A binder for this site on a BrnT family toxin from Gemmatimonadota had to cope with mixed chemistry. Acidic side chains, an arginine and exposed backbone lay beside aromatic and aliphatic groups, and covering the nonpolar surface risked burying polar atoms without partners.

The target sequence was: MAILPDYFPDLEGFQWDAGNQAKNWDGHQVASGEIEQSFFNRPVIVAADRKHSRVEARHYLLGRSNEGRELTITFTIRGRLIRPIMARPMSRRERREYAQRKAVEAEGT

The starting antibody Fv was: VH: EVKLLESGPGLVQPSQTLSLTCTVSGFSLSTSLISWVRQPPGKGLEWIAAINPGGYKEYNSALKSRLSINRDTSKSQVFLKMNSLQTEDTAIYFCTRSGFFTYESYWGPGTMVTVSS VL: DIQMTQSPPSLSASLGDKVTITCQASQDVYKNLAWYQQKPGKAPRQLIRYTSRLALGTPSRFSGSGSGRDFSFSISNVASEDIASYYCLQVGSPPTFGAGTKLEIK

Structure prediction before any mutation:
């Protein structure tokens, strides 16, 4: 089940700053370009992260890079911008969920 | 049908306060980011302010001390106020909604504001 | 604030030409840049978002590229309907427009 942020379609860019731009995505070796591509390549599954109500709201995205790499990305929204927090390859469970979405989108428009 | 429509006073005098309203239909303000952009006659576009449902407001830095943006979701309206008007504030004022995944950029037709004594 | 230096301020082209417009940001904006078209007497229309991604309905003869501080916008095979002013907009914080480029057809 996916719960999109209310104004997600109206976001305009990505917030890369010192806290996340030079971040070594170690252990997973996910480039910032792959993160960005995952928001644009279909299909996309977006959902709310588990509750951390006193901290900034978090979301996660299941998507793919241009090369077909299947990624899970945790992000938050800063005004008009998407701020990535973490990125990693999908788990086996996530890949199954994503594959089901690919089948549904192949049948629909 | 998505629509945005600006309304305002037309002619105002220097030092007065401008009040503009953007009335939207075909979508909810509870799910939208709305921006204001102005264009002085014969000149380029100038970004002014934005508001989203999450309490985010942002202003053009040079104008920030004179600007206020607010919304009333129940009336489907976004409001822009600008204090201490000068002749240089003469422009067409647009409200707009655009984003990564919107099909088209949605703009109102604009409303002309002339600041003249 | 980030200033956008757009050039040239005006262009004259023949039908079928390729034209290129540039914007330079005073600070790194990554890829947070959009391009707008405005025909005379009309509201602007977004053509390109996030440097190079075409908005839906934008003809494929429009393209954008760049990153960081240096950005380009091109029209291949210029048509008479492309008579307009073109603006870049950096969408970092706060957003700022370039000064615009007026395109005329000979």
């Amino acid at each position: 089940m996916a719960i999109l942020p209310d104004y997600f379609p109206d976001l305009e860019g990505f917030q890369w700053d010192a806290g996340n731009q030079a971040k070594n995505w170690d252990g997973h070796q996910v480039a910032s370009g792959e993160i960005e591509q995952s928001f644009f390549n279909r299909p996309v599954i977006v959902a709310a992260d588990r509750k951390h109500s006193r901290v900034e709201a978090r979301h996660y995205l299941l998507g793919r890079s241009n090369e077909g790499r299947e990624l899970t990305i945790t992000f938050t929204i800063r005004g008009r911008l998407i701020r990535p927090i973490m990125a990693r390859p999908m788990s086996r469970r996530e890949r199954r969920e994503y594959a089901q979405r690919k089948a549904v989108e192949a049948e629909g428009t | 049908e998505v629509k945005l429509l600006e309304s305002g006073p037309g002619l105002v005098q220097p030092s007065q306060t401008l009040s503009l309203t953007c009335t939207v239909s075909g979508f909810s303000l509870s799910t939208s980011l709305i921006s204001w952009v102005r264009q002085p006659p014969g000149k380029g576009l100038e970004w002014i302010a934005a508001i989203n449902p999450g309490g985010y407001k942002e202003y053009n830095s040079a104008l920030k001390s004179r600007l206020s943006i607010n919304r009333d979701t129940s009336k489907s309206q976004v409001f822009l106020k600008m204090n201490s008007l000068q002749t240089e504030d003469t422009a067409i004022y647009f409200c707009t909604r655009s984003g990564f995944f919107t099909y088209e950029s949605y703009w109102g037709p604009g409303t002309m504001v002339t600041v003249s004594s | 604030d980030i200033q956008m230096t757009q050039s040239p301020p005006s262009l004259s082209a023949s039908l079928g030409d390729k034209v290129t417009i540039t914007c330079q940001a005073s600070q790194d904006v990554y890829k947070n840049l959009a391009w707008y078209q405005q025909k005379p007497g009309k509201a602007p229309r977004q053509l390109i978002r996030y440097t190079s991604r075409l908005a839906l309905g934008t003809p494929s003869r429009f393209s954008g590229s760049g990153s960081g501080r240096d950005f380009s916008f091109s029209i291949s095979n210029v048509a008479s309907e492309d008579i307009a002013s073109y603006y870049c907009l950096q969408v970092g914080s706060p957003p700022t427009f370039g000064a615009g480029t007026k395109l005329e057809i000979k």

A structure prediction model supplied every structure and every effect on binding described here, and none was measured. Numbering runs sequentially along each chain rather than by an antibody scheme. Binder residues are marked VH or VL, and unmarked residues belong to the target. Each trial was built on, and compared with, the best design so far, called the template.

In the starting model, VH Phe100 and VH Phe101 of CDR-H3 lay along the loop and helical turn from Phe8 to Phe14 and reached Phe40. VH Arg97 paired with Asp10 and VH Glu58 with Arg80, while the VL loops covered Trp16 and the helix bearing Glu36.

The first trial combined VH S32P with VH N52S and was predicted to diminish binding. In CDR-H1, VH Ser32 had grazed Tyr7 and Asp10, and in CDR-H2, VH Asn52 had rested against Tyr7. The Fv docked differently, with the proline near Glu12 and the new serine hydrogen-bonded to Glu36, so the comparison was between whole binding modes.

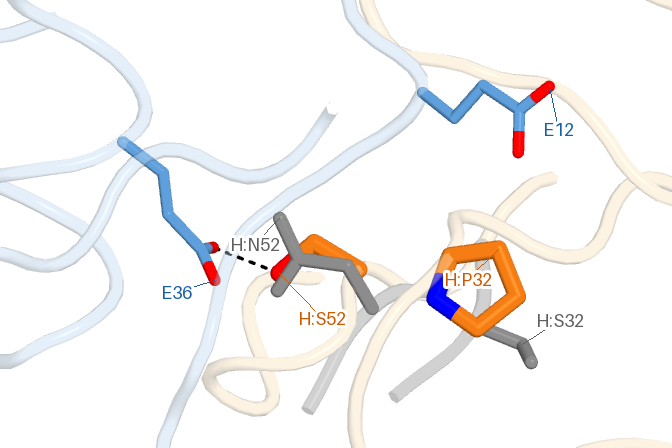
VH S32P and N52S near Glu12 and Glu36, with the old binder overlaid on the new pose; in all close-ups, old side chains are gray, new ones orange and target residues blue. Here and below, any dashes link polar atoms that lie close in one sampled model; a bond that most other predictions lack is treated as absent in the text.

VH S32A with VH E58Q was strongly disfavored by the calculation. The variant could not be placed reliably. Glutamine keeps the shape of VH Glu58 but not its charge, so losing the salt bridge to Arg80 was a plausible cause, although the alanine may have contributed.

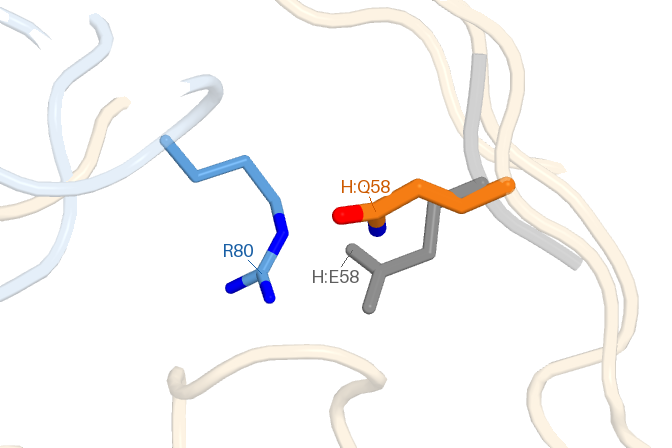
VH E58Q and Arg80, with the variant overlaid on the earlier pose.

Pairing VH L33P with VL G92D was expected to hurt considerably. VH Leu33 had touched Asp10 and Arg80 and made a backbone hydrogen bond to Asp10, while VL Gly92 in CDR-L3 had skimmed Arg80 and Leu81. No dependable pose emerged. Proline lacks an amide hydrogen and aspartate is less flexible than glycine, so either could have disturbed its loop.

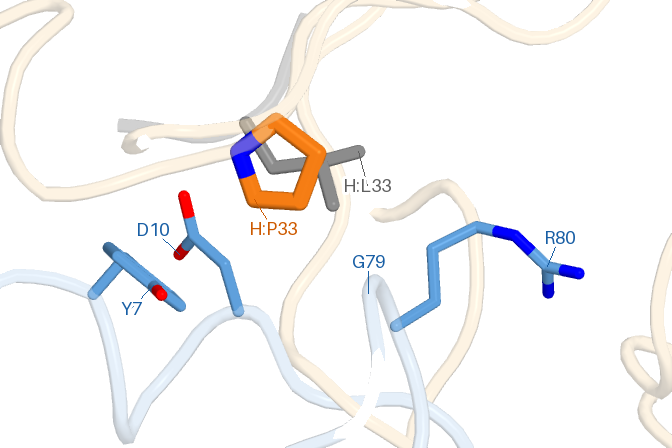
VH L33P with Tyr7, Asp10, Gly79 and Arg80, overlaid on the earlier pose.

VH E58H, made alone, underperformed in silico. The salt bridge to Arg80 vanished, and the Fv adopted another pose in which the histidine only brushed Gln37. This isolated edit suggested that the acid helped to fix the binder's orientation.

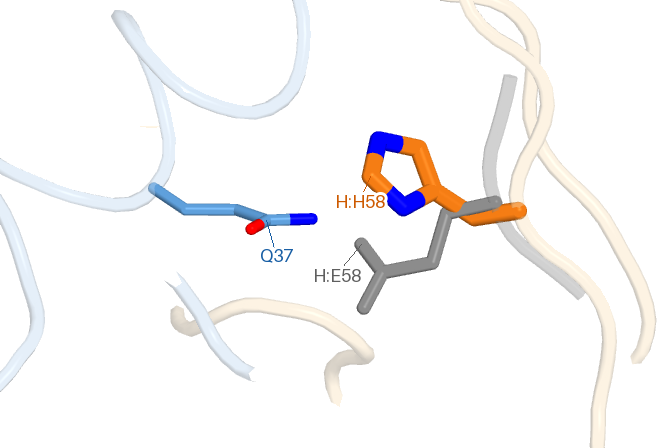
VH E58H near Gln37, with the old binder overlaid on the new pose.

The CDR-H3 edits VH S98R and VH T102A were predicted to destabilize the complex substantially. VH Ser98 had lain at the margin of Asp10 and Glu12, and VH Thr102 against Pro9. Despite the nearby acids, the arginine found no lasting partner, nor did the alanine. The pose shifted, and VH Leu33 lost its hydrogen bond to Asp10.

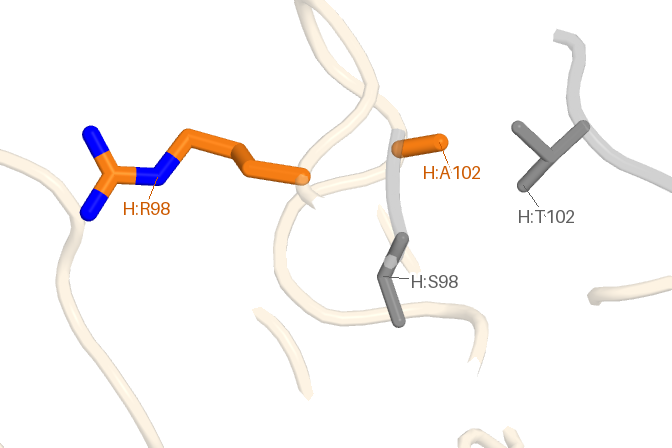
VH S98R and T102A, with the old binder overlaid on the new pose and no target residue close enough to draw.

The calculation disfavored VH F101W with VL N32V. VH Phe101 had nestled among Phe8, Pro9, Phe39 and Phe40, and VL Asn32 in CDR-L1 had hydrogen-bonded to the Phe14 backbone. In a different pose, the tryptophan met Phe8, Leu11 and Phe40, while the valine, whose side chain cannot hydrogen-bond, held no stable contact.

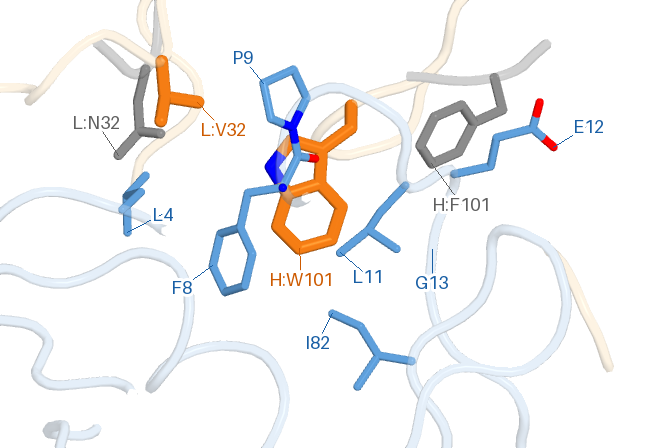
VH F101W and VL N32V with Phe8, Pro9, Leu11 and Gly13, the old binder overlaid on the new pose.

VL R53Y in CDR-L2 was predicted to boost binding and became the template. Both side chains lay against Phe40, but a neutral aromatic ring probably suited that nonpolar surface better than a charged group. Elsewhere, VH Thr31 traded Asp6 for Tyr7 and a backbone hydrogen bond with Asp10.

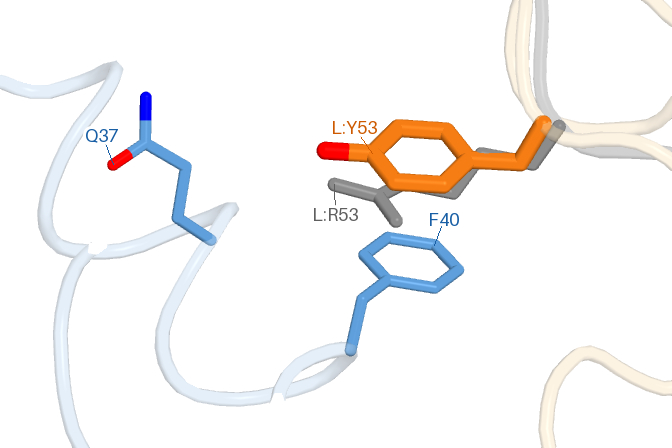
VL R53Y beside Gln37 and Phe40.

VH L33R together with VH F100L underperformed by a wide margin in silico. The arginine kept the backbone bond to Asp10 and gained a salt bridge with Glu12, but it also approached Arg80, where repulsion may have outweighed the gain. The leucine retained the backbone bond to Leu11 but no longer reached Phe14 or Ile82.

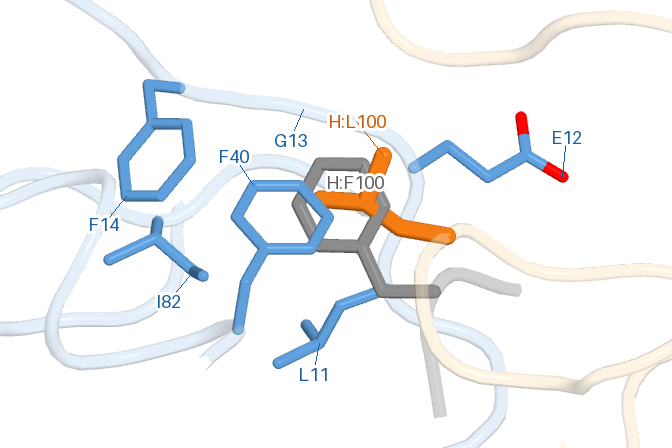
VH F100L among Leu11, Glu12, Gly13, Phe14, Phe40 and Ile82.

In CDR-H2, VH Y56S with VH E58K was predicted to diminish binding sharply. The tyrosine had covered Gly79 and the glutamate had paired with Arg80, whereas neither replacement engaged the target consistently. Reversing the charge opposite an arginine was a likely liability, in line with the earlier edits at that position.

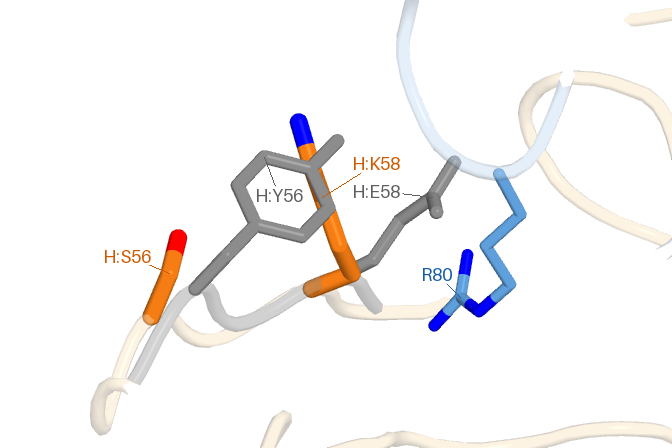
VH Y56S and E58K near Arg80, with the old binder overlaid on the new pose.

The combination of VH Y56L and VL N32R was heavily disfavored by the calculation. The model settled on no trustworthy arrangement. The edits removed both the flat ring over Gly79 and the compact amide that bonded to the Phe14 backbone, and their effects could not be separated.

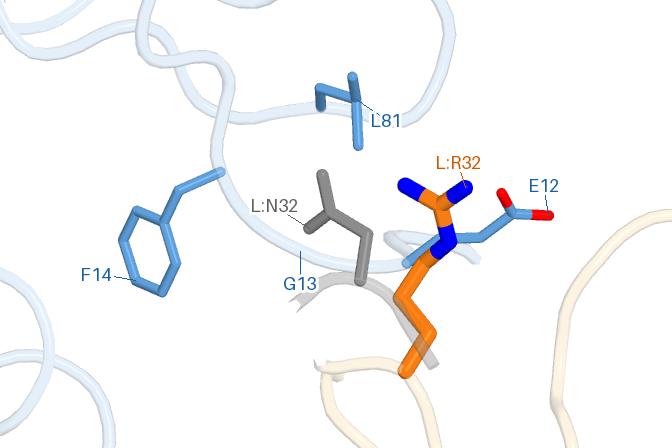
VL N32R with Glu12, Gly13, Phe14 and Leu81.

VH F101W, now with VL N32I, was expected to hurt greatly. The template's VH Phe101 sat among Leu4, Phe8, Leu11, Phe39 and Ile82, but the variant's placement was uncertain. The larger ring may have fitted poorly, and isoleucine could not reproduce the asparagine's bond to Phe14.

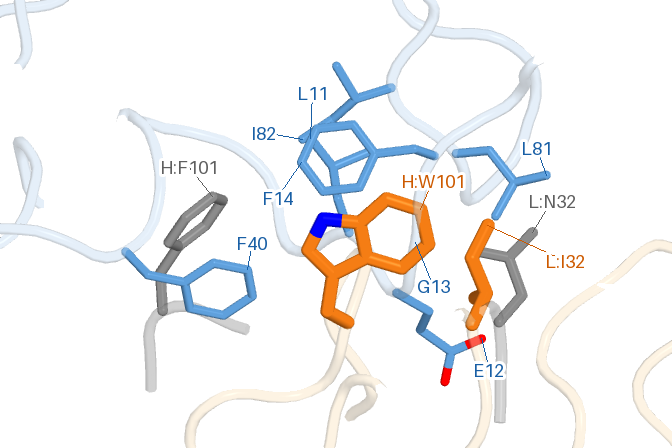
VH F101W and VL N32I with Leu11, Phe14, Phe40 and Ile82, overlaid on the earlier pose.

VH T31R with VL V91T outperformed the template in silico and replaced it. In CDR-H1, the arginine gave up the threonine's contacts with Tyr7 and Asp10 for a salt bridge with Asp6. In CDR-L3, the new threonine kept valine's contacts with Glu12 and Arg80 and added a hydrogen bond to the Glu12 backbone, with little change in size. Either polar pairing could have supplied the gain.

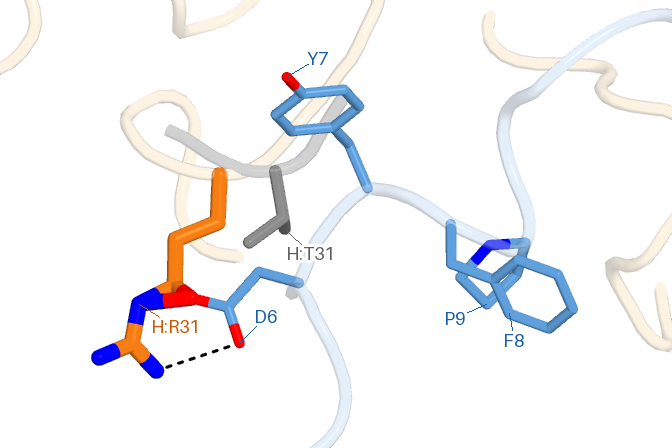
VH T31R beside Asp6, Tyr7, Phe8 and Pro9.

VH F100M with VL Y30F was predicted to stabilize the complex, and both edits were carried forward. VH Phe100 had by then been lying on Glu12 and Gly13. Methionine kept these contacts and the backbone bond to Leu11, and it also reached Phe14 and Phe40, perhaps through its flexibility. VL Phe30 stayed on Trp16 without the tyrosine's hydrogen bonds to Ser32 and Glu36, suggesting that these were dispensable.

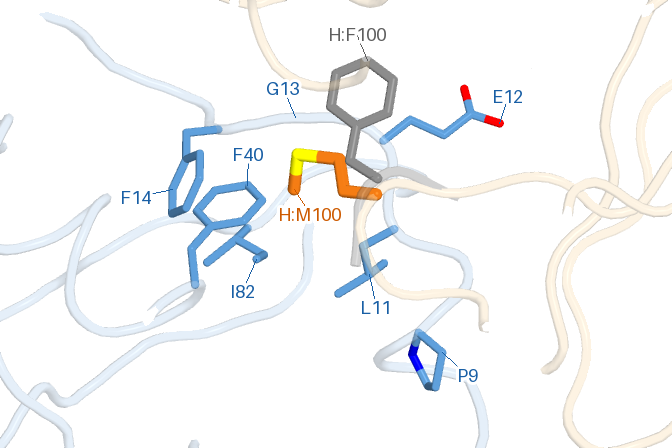
VH F100M among Pro9, Leu11, Glu12, Gly13, Phe14, Phe40 and Ile82.

The calculation strongly disfavored VH L33K with VH G99K. No credible pose was found. The first lysine replaced a leucine that had touched Asp10 and Arg80, risking repulsion from the latter. The second replaced a CDR-H3 glycine skirting Pro9 to Glu12, where room was probably scarce.

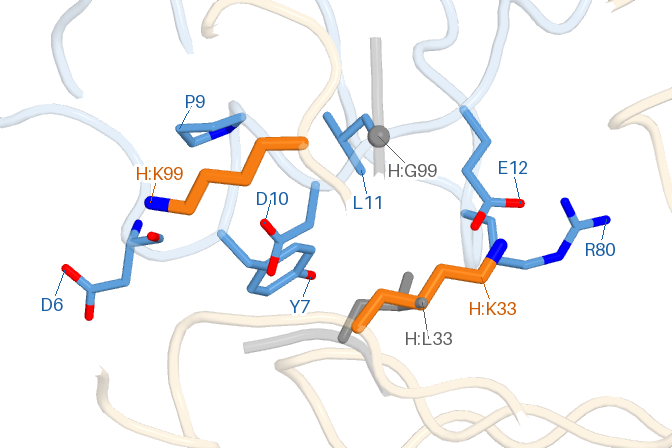
VH L33K and G99K with Asp10, Glu12 and Arg80, overlaid on the earlier pose.

Two CDR-L3 edits, VL T91N and VL P95W, were predicted to destabilize the complex markedly. The asparagine still touched Glu12 but lost the threonine's hydrogen bonds to Glu12 and Arg80. The tryptophan bonded to Glu12 but abandoned the proline's contact with Arg80. CDR-H2 also released Gly79, suggesting a looser hold on that target loop.

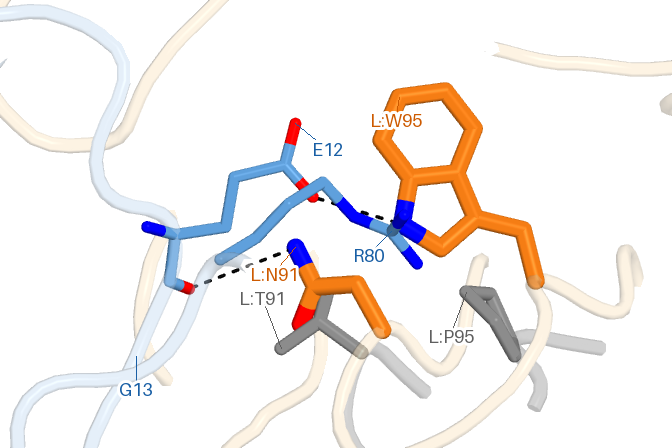
VL T91N and P95W with Glu12, Gly13 and Arg80.

VH A50Q with VH G99K fell far short of the template in silico. Both small residues had made only marginal contacts, whereas the glutamine in CDR-H2 hydrogen-bonded to Arg80 and the lysine lay against Asp10. However, VH Arg31 left Asp6 and VH Asn52 lost its bond to the Gly79 backbone, so the added bulk may have displaced its neighbors.

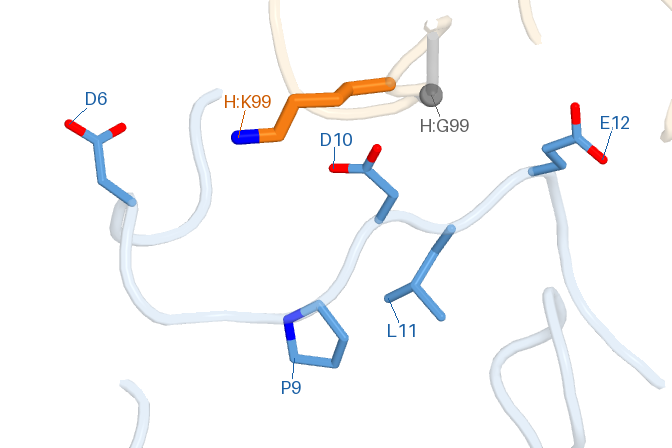
VH G99K with Asp6, Pro9, Asp10, Leu11 and Glu12.

VH S35W with VL Y53W was expected to hurt binding severely. The VH tryptophan pressed against Glu12, which the serine had scarcely reached, and the VL tryptophan kept the tyrosine's contact with Phe40. VH Asn52 lost Gly79 and VH Pro53 lost Tyr7. Crowding was possible, but the contacts did not clearly explain so large an effect.

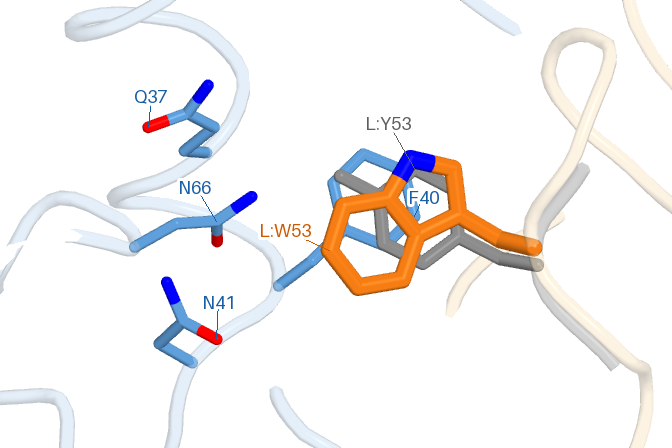
VL Y53W with Gln37, Phe40, Asn41 and Asn66.

The best design overall carried VH T31R and F100M with VL Y30F, R53Y and V91T. It was modelled with confidence and was predicted to bind far better than the starting Fv.

Its sequence was: VH: EVKLLESGPGLVQPSQTLSLTCTVSGFSLSRSLISWVRQPPGKGLEWIAAINPGGYKEYNSALKSRLSINRDTSKSQVFLKMNSLQTEDTAIYFCTRSGMFTYESYWGPGTMVTVSS VL: DIQMTQSPPSLSASLGDKVTITCQASQDVFKNLAWYQQKPGKAPRQLIRYTSYLALGTPSRFSGSGSGRDFSFSISNVASEDIASYYCLQTGSPPTFGAGTKLEIK

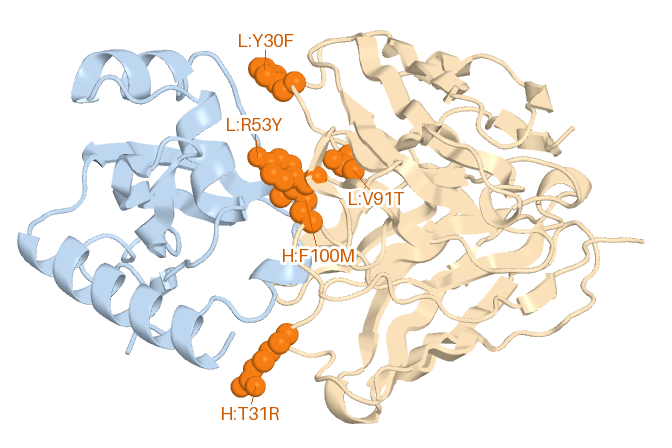
The final complex, with the target pale blue, the binder pale orange and side chains that differ from the start as orange spheres.

Taken together, the predictions favored nonpolar cover for the patch around Phe8, Phe14 and Phe40, supplied by VH Met100, VH Phe101 and VL Tyr53, with VL Phe30 on Trp16. Around this core they favored complementary charges: VH Glu58 for Arg80, VH Arg31 near Asp6, and the unedited VH Arg97 for Asp10. Exposed target backbone was met by compact polar side chains, namely VL Asn32 at Phe14, VL Thr91 at Glu12 and VH Asn52 at Gly79, alongside the ring of VH Tyr56.

The predictions disfavored removing the acid at VH 58, placing a positive charge or proline at VH 33, replacing VL Asn32, and adding bulk at VH 35, 50, 98, 99 or 101. Apart from VH E58H, these edits were tried only in pairs, so their individual costs remained inferences. The favored designs refined existing contacts while keeping their hold on both the Asp10 region and the Arg80 loop.